# Minibinder design against a Corynebacterium DUF6891 protein

A loop leucine, flanked by a phenylalanine and two arginines, marks this site on a DUF6891 domain-containing protein from Corynebacterium. Nearby helices add a patch of aspartates and more arginines. The binder is a helical protein of 78 residues. All structures and effects on binding here are a prediction model's presumably sensible guesses, not measurements.

Target sequence: MNDQTTEKAQHLIDSGEIDDVLDELGQRILNGAIVELEEATEHLVEQLLNSRLDCRDTRGSVTDVSEVLARHVWGNCERTARRWADQTTDADRLLAAFAALRDAGIVSGMFTNWRAMDIPPESRGAVLIRRDEWQDLSFLRRRRLPVSFAGVTEDEAEIGLELTRAFREAGLAASAPNHGKVTVRVLWKWHVPELANA

Starting binder: MSTEEKEAMEKIYSLQMKFVNNSDPDKKQKLLIEVLEIMKDFLPPEEVDELYEGIKDKNNLEDVSDEILKALDKYEEQ

This is the structural model for those sequences.
């Protein structure tokens, strides 16, 4: 690690001038929108290049500084998430519901929209959490998460009932299907992987 | 919730995110003090006083932050 890169990153942390950028990254790590360190690094590279916060040349590249910053933010997120490491969380319950649906032939995932989702034509149906809905999930505040569903080989109404059932069987407070969505109330505590496990 | 109350809640959650992203115990303590000053208008004085007592020991800051979040969740559920 270049000493000047580490000093530049530490200066940015200490000065507070990019706190809003670091706070947003921490939010995305803590809610599972960003699940890999490389992804976190790329997020920071984009934000720092767009903001022009670094007015002067340094020996470190924006990428090298961003990697140090991403590791710093990730470490804080790991420490925070350790507080629920031994708990079954609403995030765990939702992932368990999705696993049950997958076993029953209903695909699921987080995507920008339906077009971005790869849905095998033999699927019974599909379940989508929109990326912009996932981004608002937080451990700081309980949220209502709308989850979209669609029929593929089966009727959409049947997929909606099965989604509600799967959520409720997993222990989530899920609504009945309404206008192509099931809403679930969640306090979103994400299990953040330790960097040694990457 | 009033507009003033909504703004206060947004400020509290913003400060809590800064708390999460900070590793300096002194700065973390100051952030929780700011949170508690805002919360004085929402919570019973006895509860706020207990939380203030808790943040005097910098080893308790994470626990106090958790109690604050629980209190806010209860407040919003009413």
């Amino acid at each position: 690690m270049n000493d000047q890169t580490t000093e530049k990153a530490q200066h940015l942390i200490d000065s507070g001038e990019i706190d809003d950028v670091l706070d947003e990254l921490g939010q995305r790590i803590l809610n599972g929108a960003i699940v890999e360190l490389e992804e976190a690094t790329e997020h920071l590279v984009e934000q720092l290049l767009n903001s022009r916060l670094d007015c002067r040349d340094t020996r470190g590249s924006v990428t090298d500084v961003s990697e140090v910053l991403a590791r710093h933010v990730w470490g804080n997120c790991e420490r925070t998430a350790r507080r629920w490491a031994d708990q079954t969380t609403d995030a765990d319950r939702l992932l368990a519901a999705f696993a049950a649906l997958r076993d029953a032939g209903i695909v699921s995932g987080m995507f920008t929209n339906w077009r971005a989702m790869d849905i095998p034509p033999e699927s019974r149906g599909a379940v989508l959490i929109r990326r912009d809905e996932w981004q608002d999930l937080s451990f700081l505040r309980r949220r209502r998460l709308p989850v979209s569903f669609a029929g593929v080989t089966e009727d959409e109404a049947e997929i909606g009932l099965e989604l509600t059932r799967a959520f409720r069987e997993a222990g989530l407070a899920a609504s009945a299907p309404n206008h192509g969505k099931v809403t679930v109330r969640v306090l979103w505590k994400w299990h953040v992987p330790e960097l040694a496990n990457a | 919730m009033s507009t003033e109350e909504k703004e206060a809640m947004e400020k509290i959650y913003s400060l809590q995110m800064k708390f999460v992203n900070n590793s300096d115990p002194d700065k973390k303590q100051k952030l929780l003090i700011e949170v508690l000053e805002i919360m004085k208008d929402f919570l019973p004085p006895e509860e706020v006083d207990e939380l203030y007592e808790g943040i005097k020991d910098k080893n308790n800051l994470e626990d106090v932050s958790d109690e604050i979040l629980k209190a806010l969740d209860k407040y919003e559920e009413q």

The binder initially surrounds target L140 with Y13, Q16 and M17 from helix 1 and L69 from helix 4. Its acidic side chains pair with target arginines, while its K18 reaches the aspartate patch. Each candidate is built from, and compared with, the incumbent, the best design so far.

## The leucine loop and the charged helices

Y13M+K18Y scores far below the starting design. In the incumbent, binder Y13 rests against target L140 and R141, and K18 forms salt bridges with target D20 and D23. The candidate cannot be placed reliably on the target. Losing the aromatic ring at the loop, the positive charge at the patch, or both could be responsible.

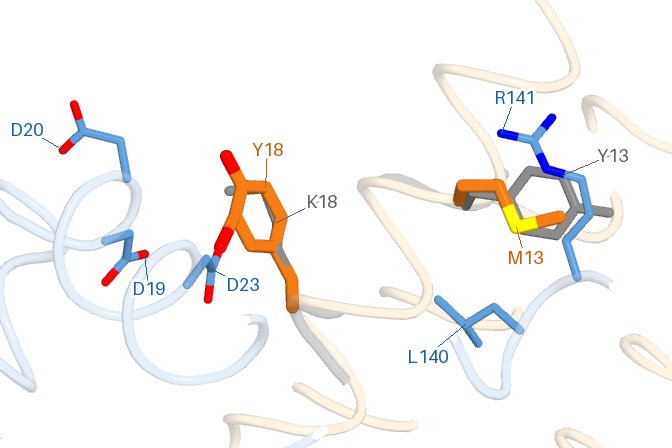
Y13M+K18Y near target D19, D20, D23, L140 and R141, with old side chains gray, new ones orange and target residues blue. In every panel, a dashed line is a polar contact in that particular model; the description keeps to bonds found in a majority of the models.

E62D, in helix 4, scores about level with the incumbent and is not kept. The glutamate lies against target R83, whereas the shorter aspartate forms a salt bridge with target R79. Trading one arginine contact for another appears to be an even exchange.

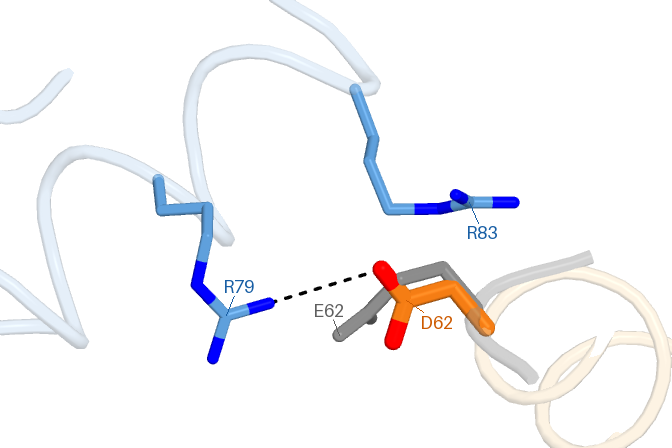
E62D with target R79 and R83.

The calculation disfavors M1L+D63R. Neither residue at the binder's N terminus keeps in touch with the target. In helix 4, D63 pairs with target R83, but the arginine replacing it finds no lasting partner, and binder K18 also loses its bridge to target D20. Reversing a charge beside an arginine is the likelier cause, though it is not tested alone.

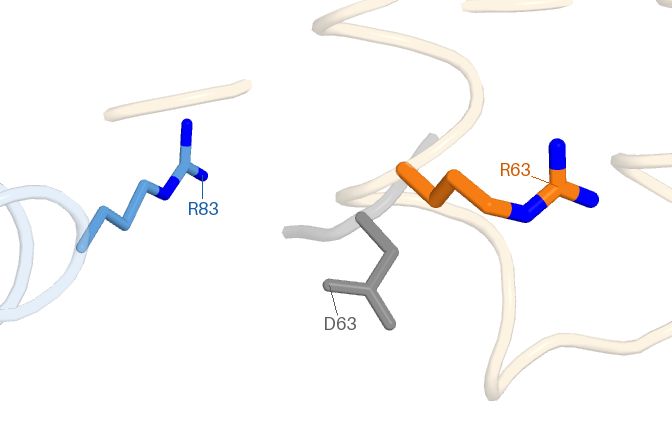
D63R beside target R83.

## Helix 4 and the target's arginines

D63T+D73E scores below the incumbent. Threonine gives up the salt bridge to target R83, while glutamate at binder position 73 preserves the one to target R142. The cost may come from the missing charge or from fitting a longer side chain into the surviving pair.

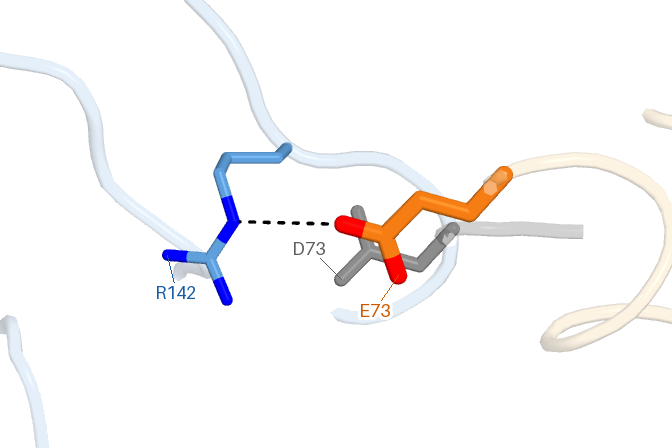
D73E beside target R142.

E10R+E76P is strongly disfavored. Binder E10 in helix 1 and E76 in helix 4 both pair with target R141, and with both replaced the model finds no dependable arrangement of the complex. Arginine would be expected to repel that partner, and proline both removes a charge and may distort the end of the helix.

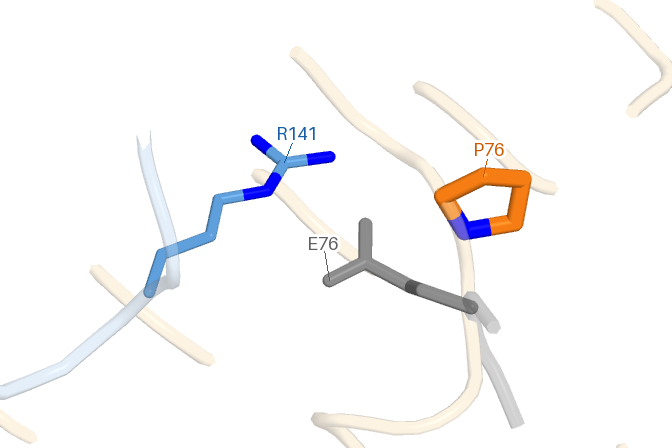
E76P near target R141, with the candidate overlaid on the earlier design's pose.

With Q16N+D73N, the design scores below the incumbent. The shortened amide at binder position 16 still touches target L140. At position 73, the salt bridge to target R142 gives way to a hydrogen bond with the backbone of target L140. That neutral contact may be a poor replacement for a charge pair, although Q16N could contribute too.

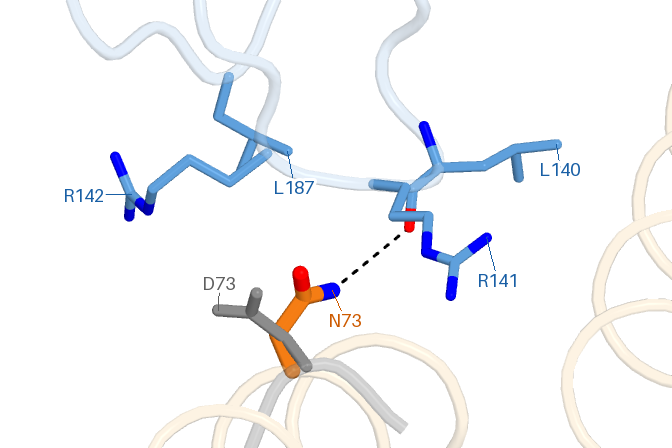
D73N among target L140, R141, R142 and L187.

K18P+D66Y scores far below the incumbent. It removes the bridges from binder K18 to target D20 and D23 and from binder D66 to target R83, and no trustworthy pose remains. Proline may also bend helix 1, and tyrosine adds bulk to helix 4, but these effects cannot be separated.

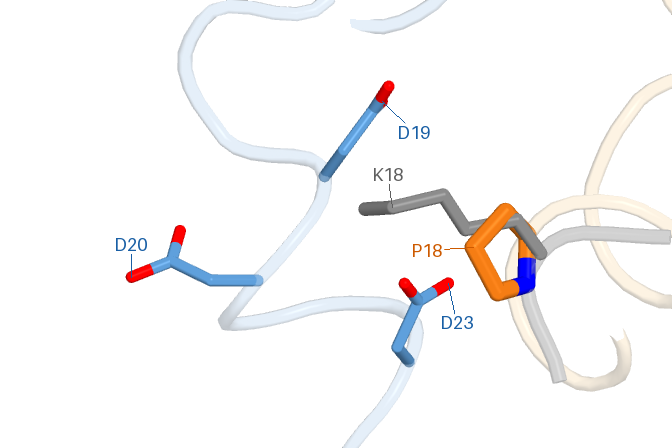
K18P facing target D19, D20 and D23.

E62Q is favored by the calculation and becomes the incumbent. Where glutamate leans on target R83, glutamine only grazes it, and the binder shifts its pose. Binder K18 loses its bridge to target D23, V20 its packing with target T80, and N21 its backbone hydrogen bond to target N76. These lost contacts do not explain the gain.

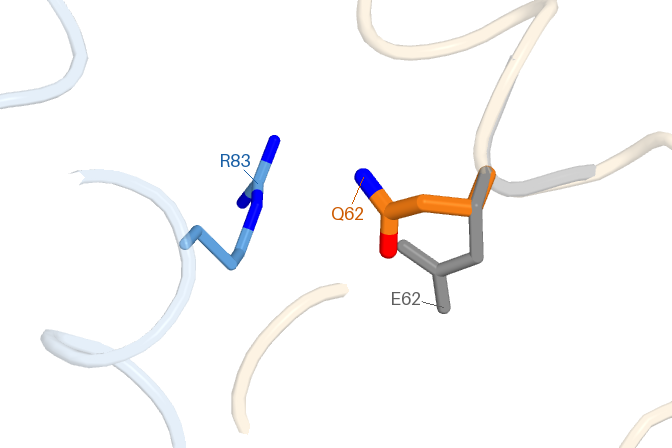
E62Q near target R83, with the old binder overlaid on the new pose.

The calculation strongly disfavors D73P. Binder D73 both lies against target R142 and forms a salt bridge with it, while the proline candidate has no reliable placement. Proline lacks the charge and also the backbone NH that a helix uses for hydrogen bonding, so it probably harms both the contact and helix 4.

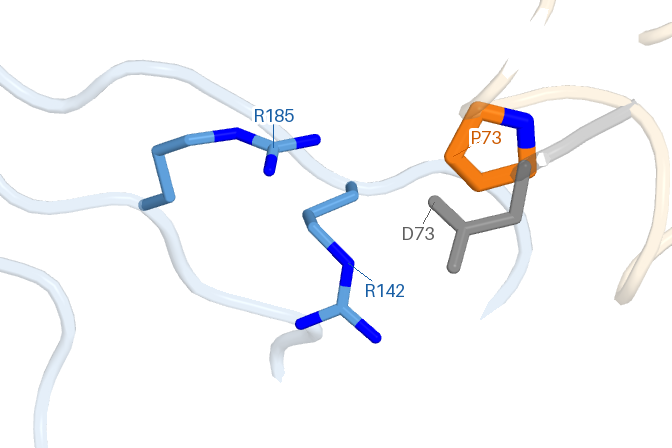
D73P near target R142 and R185, with the candidate overlaid on the earlier design's pose.

## The aspartate patch and the loop after helix 1

K18R+S23D scores above the incumbent, and both substitutions are carried forward. In the shifted pose K18 has no steady partner, but R18 bridges to target D19, D20 and D23 and packs against the first and last of these. In the binder's loop, S23 makes no lasting contact, and its replacement brushes target H72, N76 and R79. Binder M17 and V20 gain packing with target G26 and T80 respectively, and N21 gains a hydrogen bond to the backbone of target L22. Arginine's broad guanidinium group can engage several carboxylates at once, a plausible source of the gain, but neither substitution is tested alone.

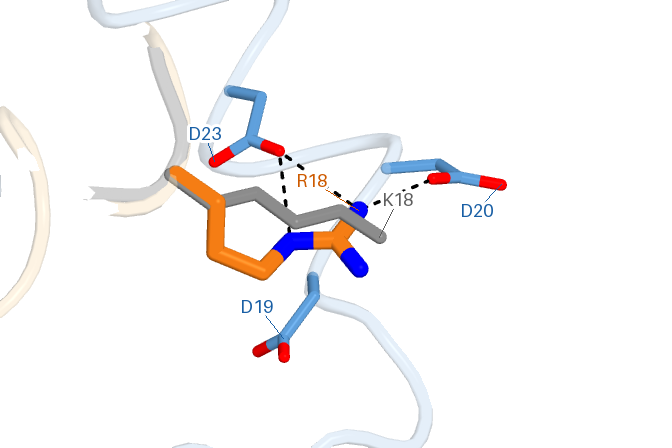
K18R facing target D19, D20 and D23, with the old binder overlaid on the new pose.

The binder substitutions E10Q+D23E are disfavored. The longer loop residue, E23, turns light contacts into packing with target H72 and a salt bridge with target R79. Meanwhile binder Q10 only skims target R141, where E10 forms a salt bridge. One reading is that the new contacts do not repay the loss of that pair.

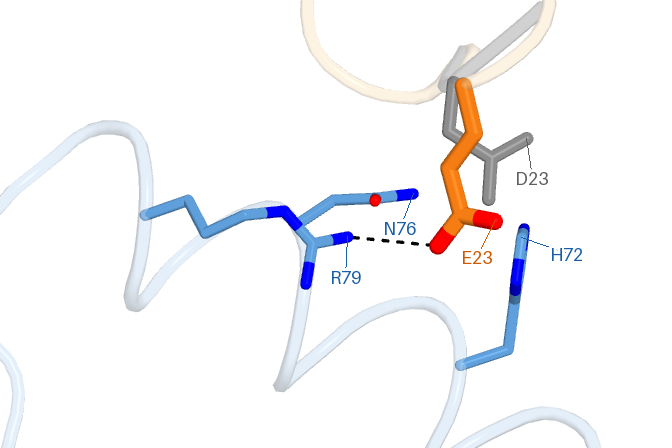
Binder D23E with target H72, N76 and R79.

## Helix 4, from the target's loop to R83

E76M scores below the incumbent. Glutamate pairs with target R141, whereas methionine holds no consistent contact. A hydrophobic side chain apparently offers this arginine little to replace the negative charge.

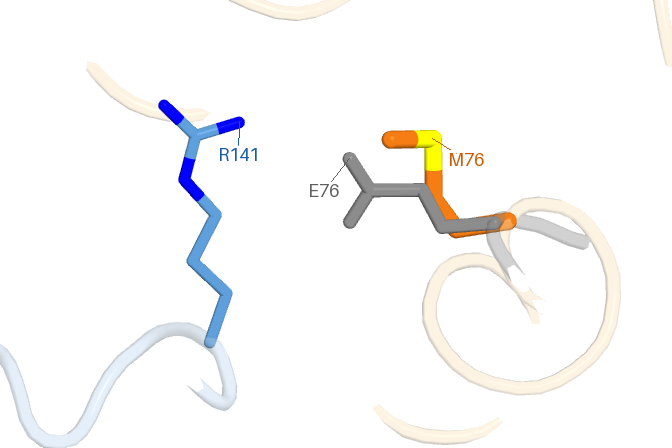
E76M beside target R141.

E76Q is disfavored as well. Glutamine has nearly the shape of glutamate, yet it keeps no contact with target R141, and the bridge from binder D73 to target R142 also disappears. Together with the methionine result, this suggests that position 76 depends on charge, and that polarity alone is not enough.

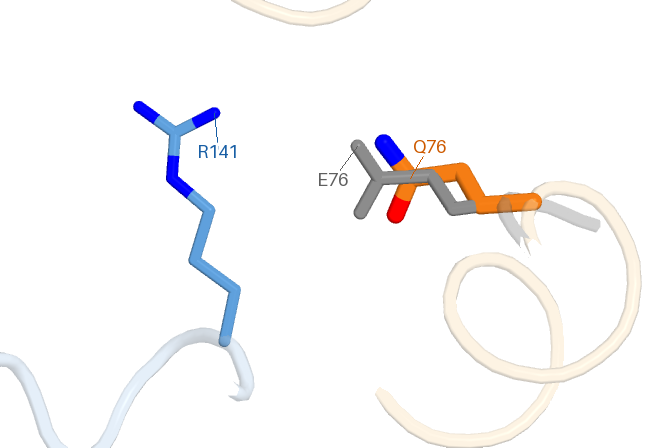
E76Q beside target R141.

D73Q+E76D scores far below the incumbent. Binder D76 retains the bridge to target R141, but Q73 loses the one to target R142 and only brushes target L140. Binder M17 also comes away from target G26. Neutralizing position 73 fits the earlier losses there, although the shorter reach at position 76 may add to the cost.

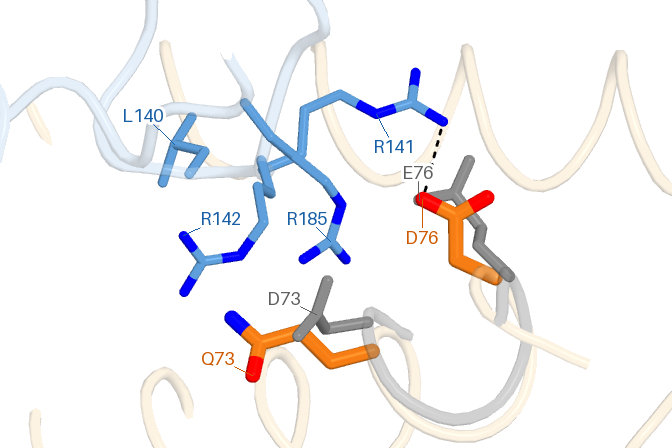
D73Q+E76D with target L140, R141, R142 and R185.

Q62E, which restores the starting residue, scores about the same as the incumbent, so glutamine stays. Binder Q62 now rests against target R83, while E62 hardly reaches it. Binder D63 regains its bridge to target R83, but binder K28 comes close to the like charge of target R79, and these changes may offset each other. The earlier advantage of glutamine thus seems to depend on the surrounding sequence and pose.

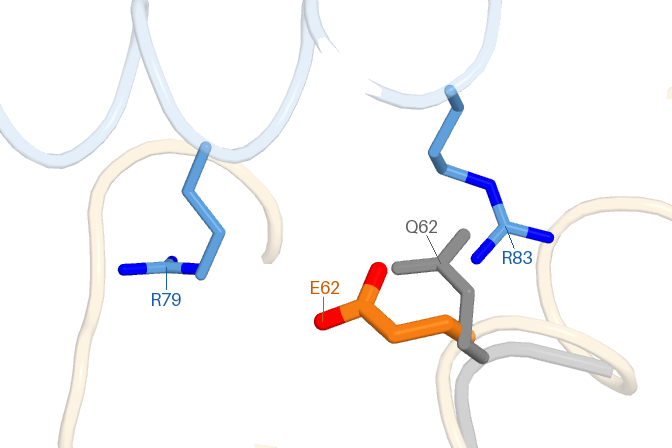
Q62E with target R79 and R83.

## The whole interface

The best design carries K18R+S23D+E62Q. It scores far above the start, and its interface is predicted with confidence.

Final binder: MSTEEKEAMEKIYSLQMRFVNNDDPDKKQKLLIEVLEIMKDFLPPEEVDELYEGIKDKNNLQDVSDEILKALDKYEEQ

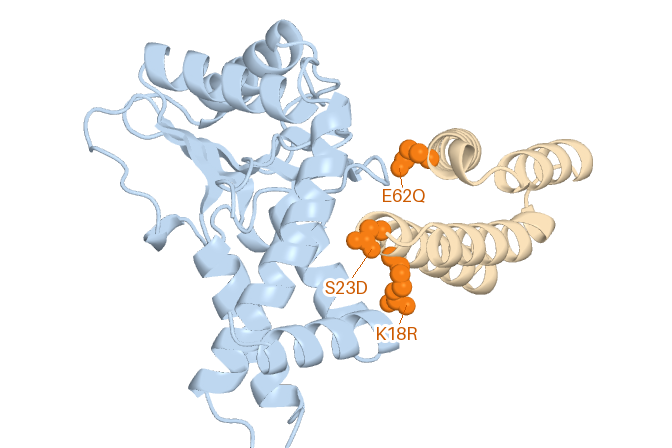
The final complex, with the target pale blue, the binder pale orange and side chains that differ from the start as orange spheres.

The predictions favor a binder that packs around target L140 and matches the charges around it. Binder Y13, Q16, M17 and L69 supply that packing, V20 meets target T80 and F139, and N21 hydrogen bonds with target L22, D23 and N76. These residues persist in the best design, though few alternatives to them are tested.

The clearest preference is for acids facing the target's loop: binder E10 and E76 for target R141, and binder D73 for target R142. The evidence is most direct at position 76. At the aspartate patch, the favored design has arginine at binder position 18, accompanied by aspartate at loop position 23. Near target R83, binder D66 keeps a salt bridge, while position 62 accommodates glutamine or an acid.

The calculation argues against neutralizing or reversing the acids that face the target's loop, even when new contacts appear elsewhere. It also argues against proline in the two main interface helices, since every candidate that introduces one scores far below its incumbent.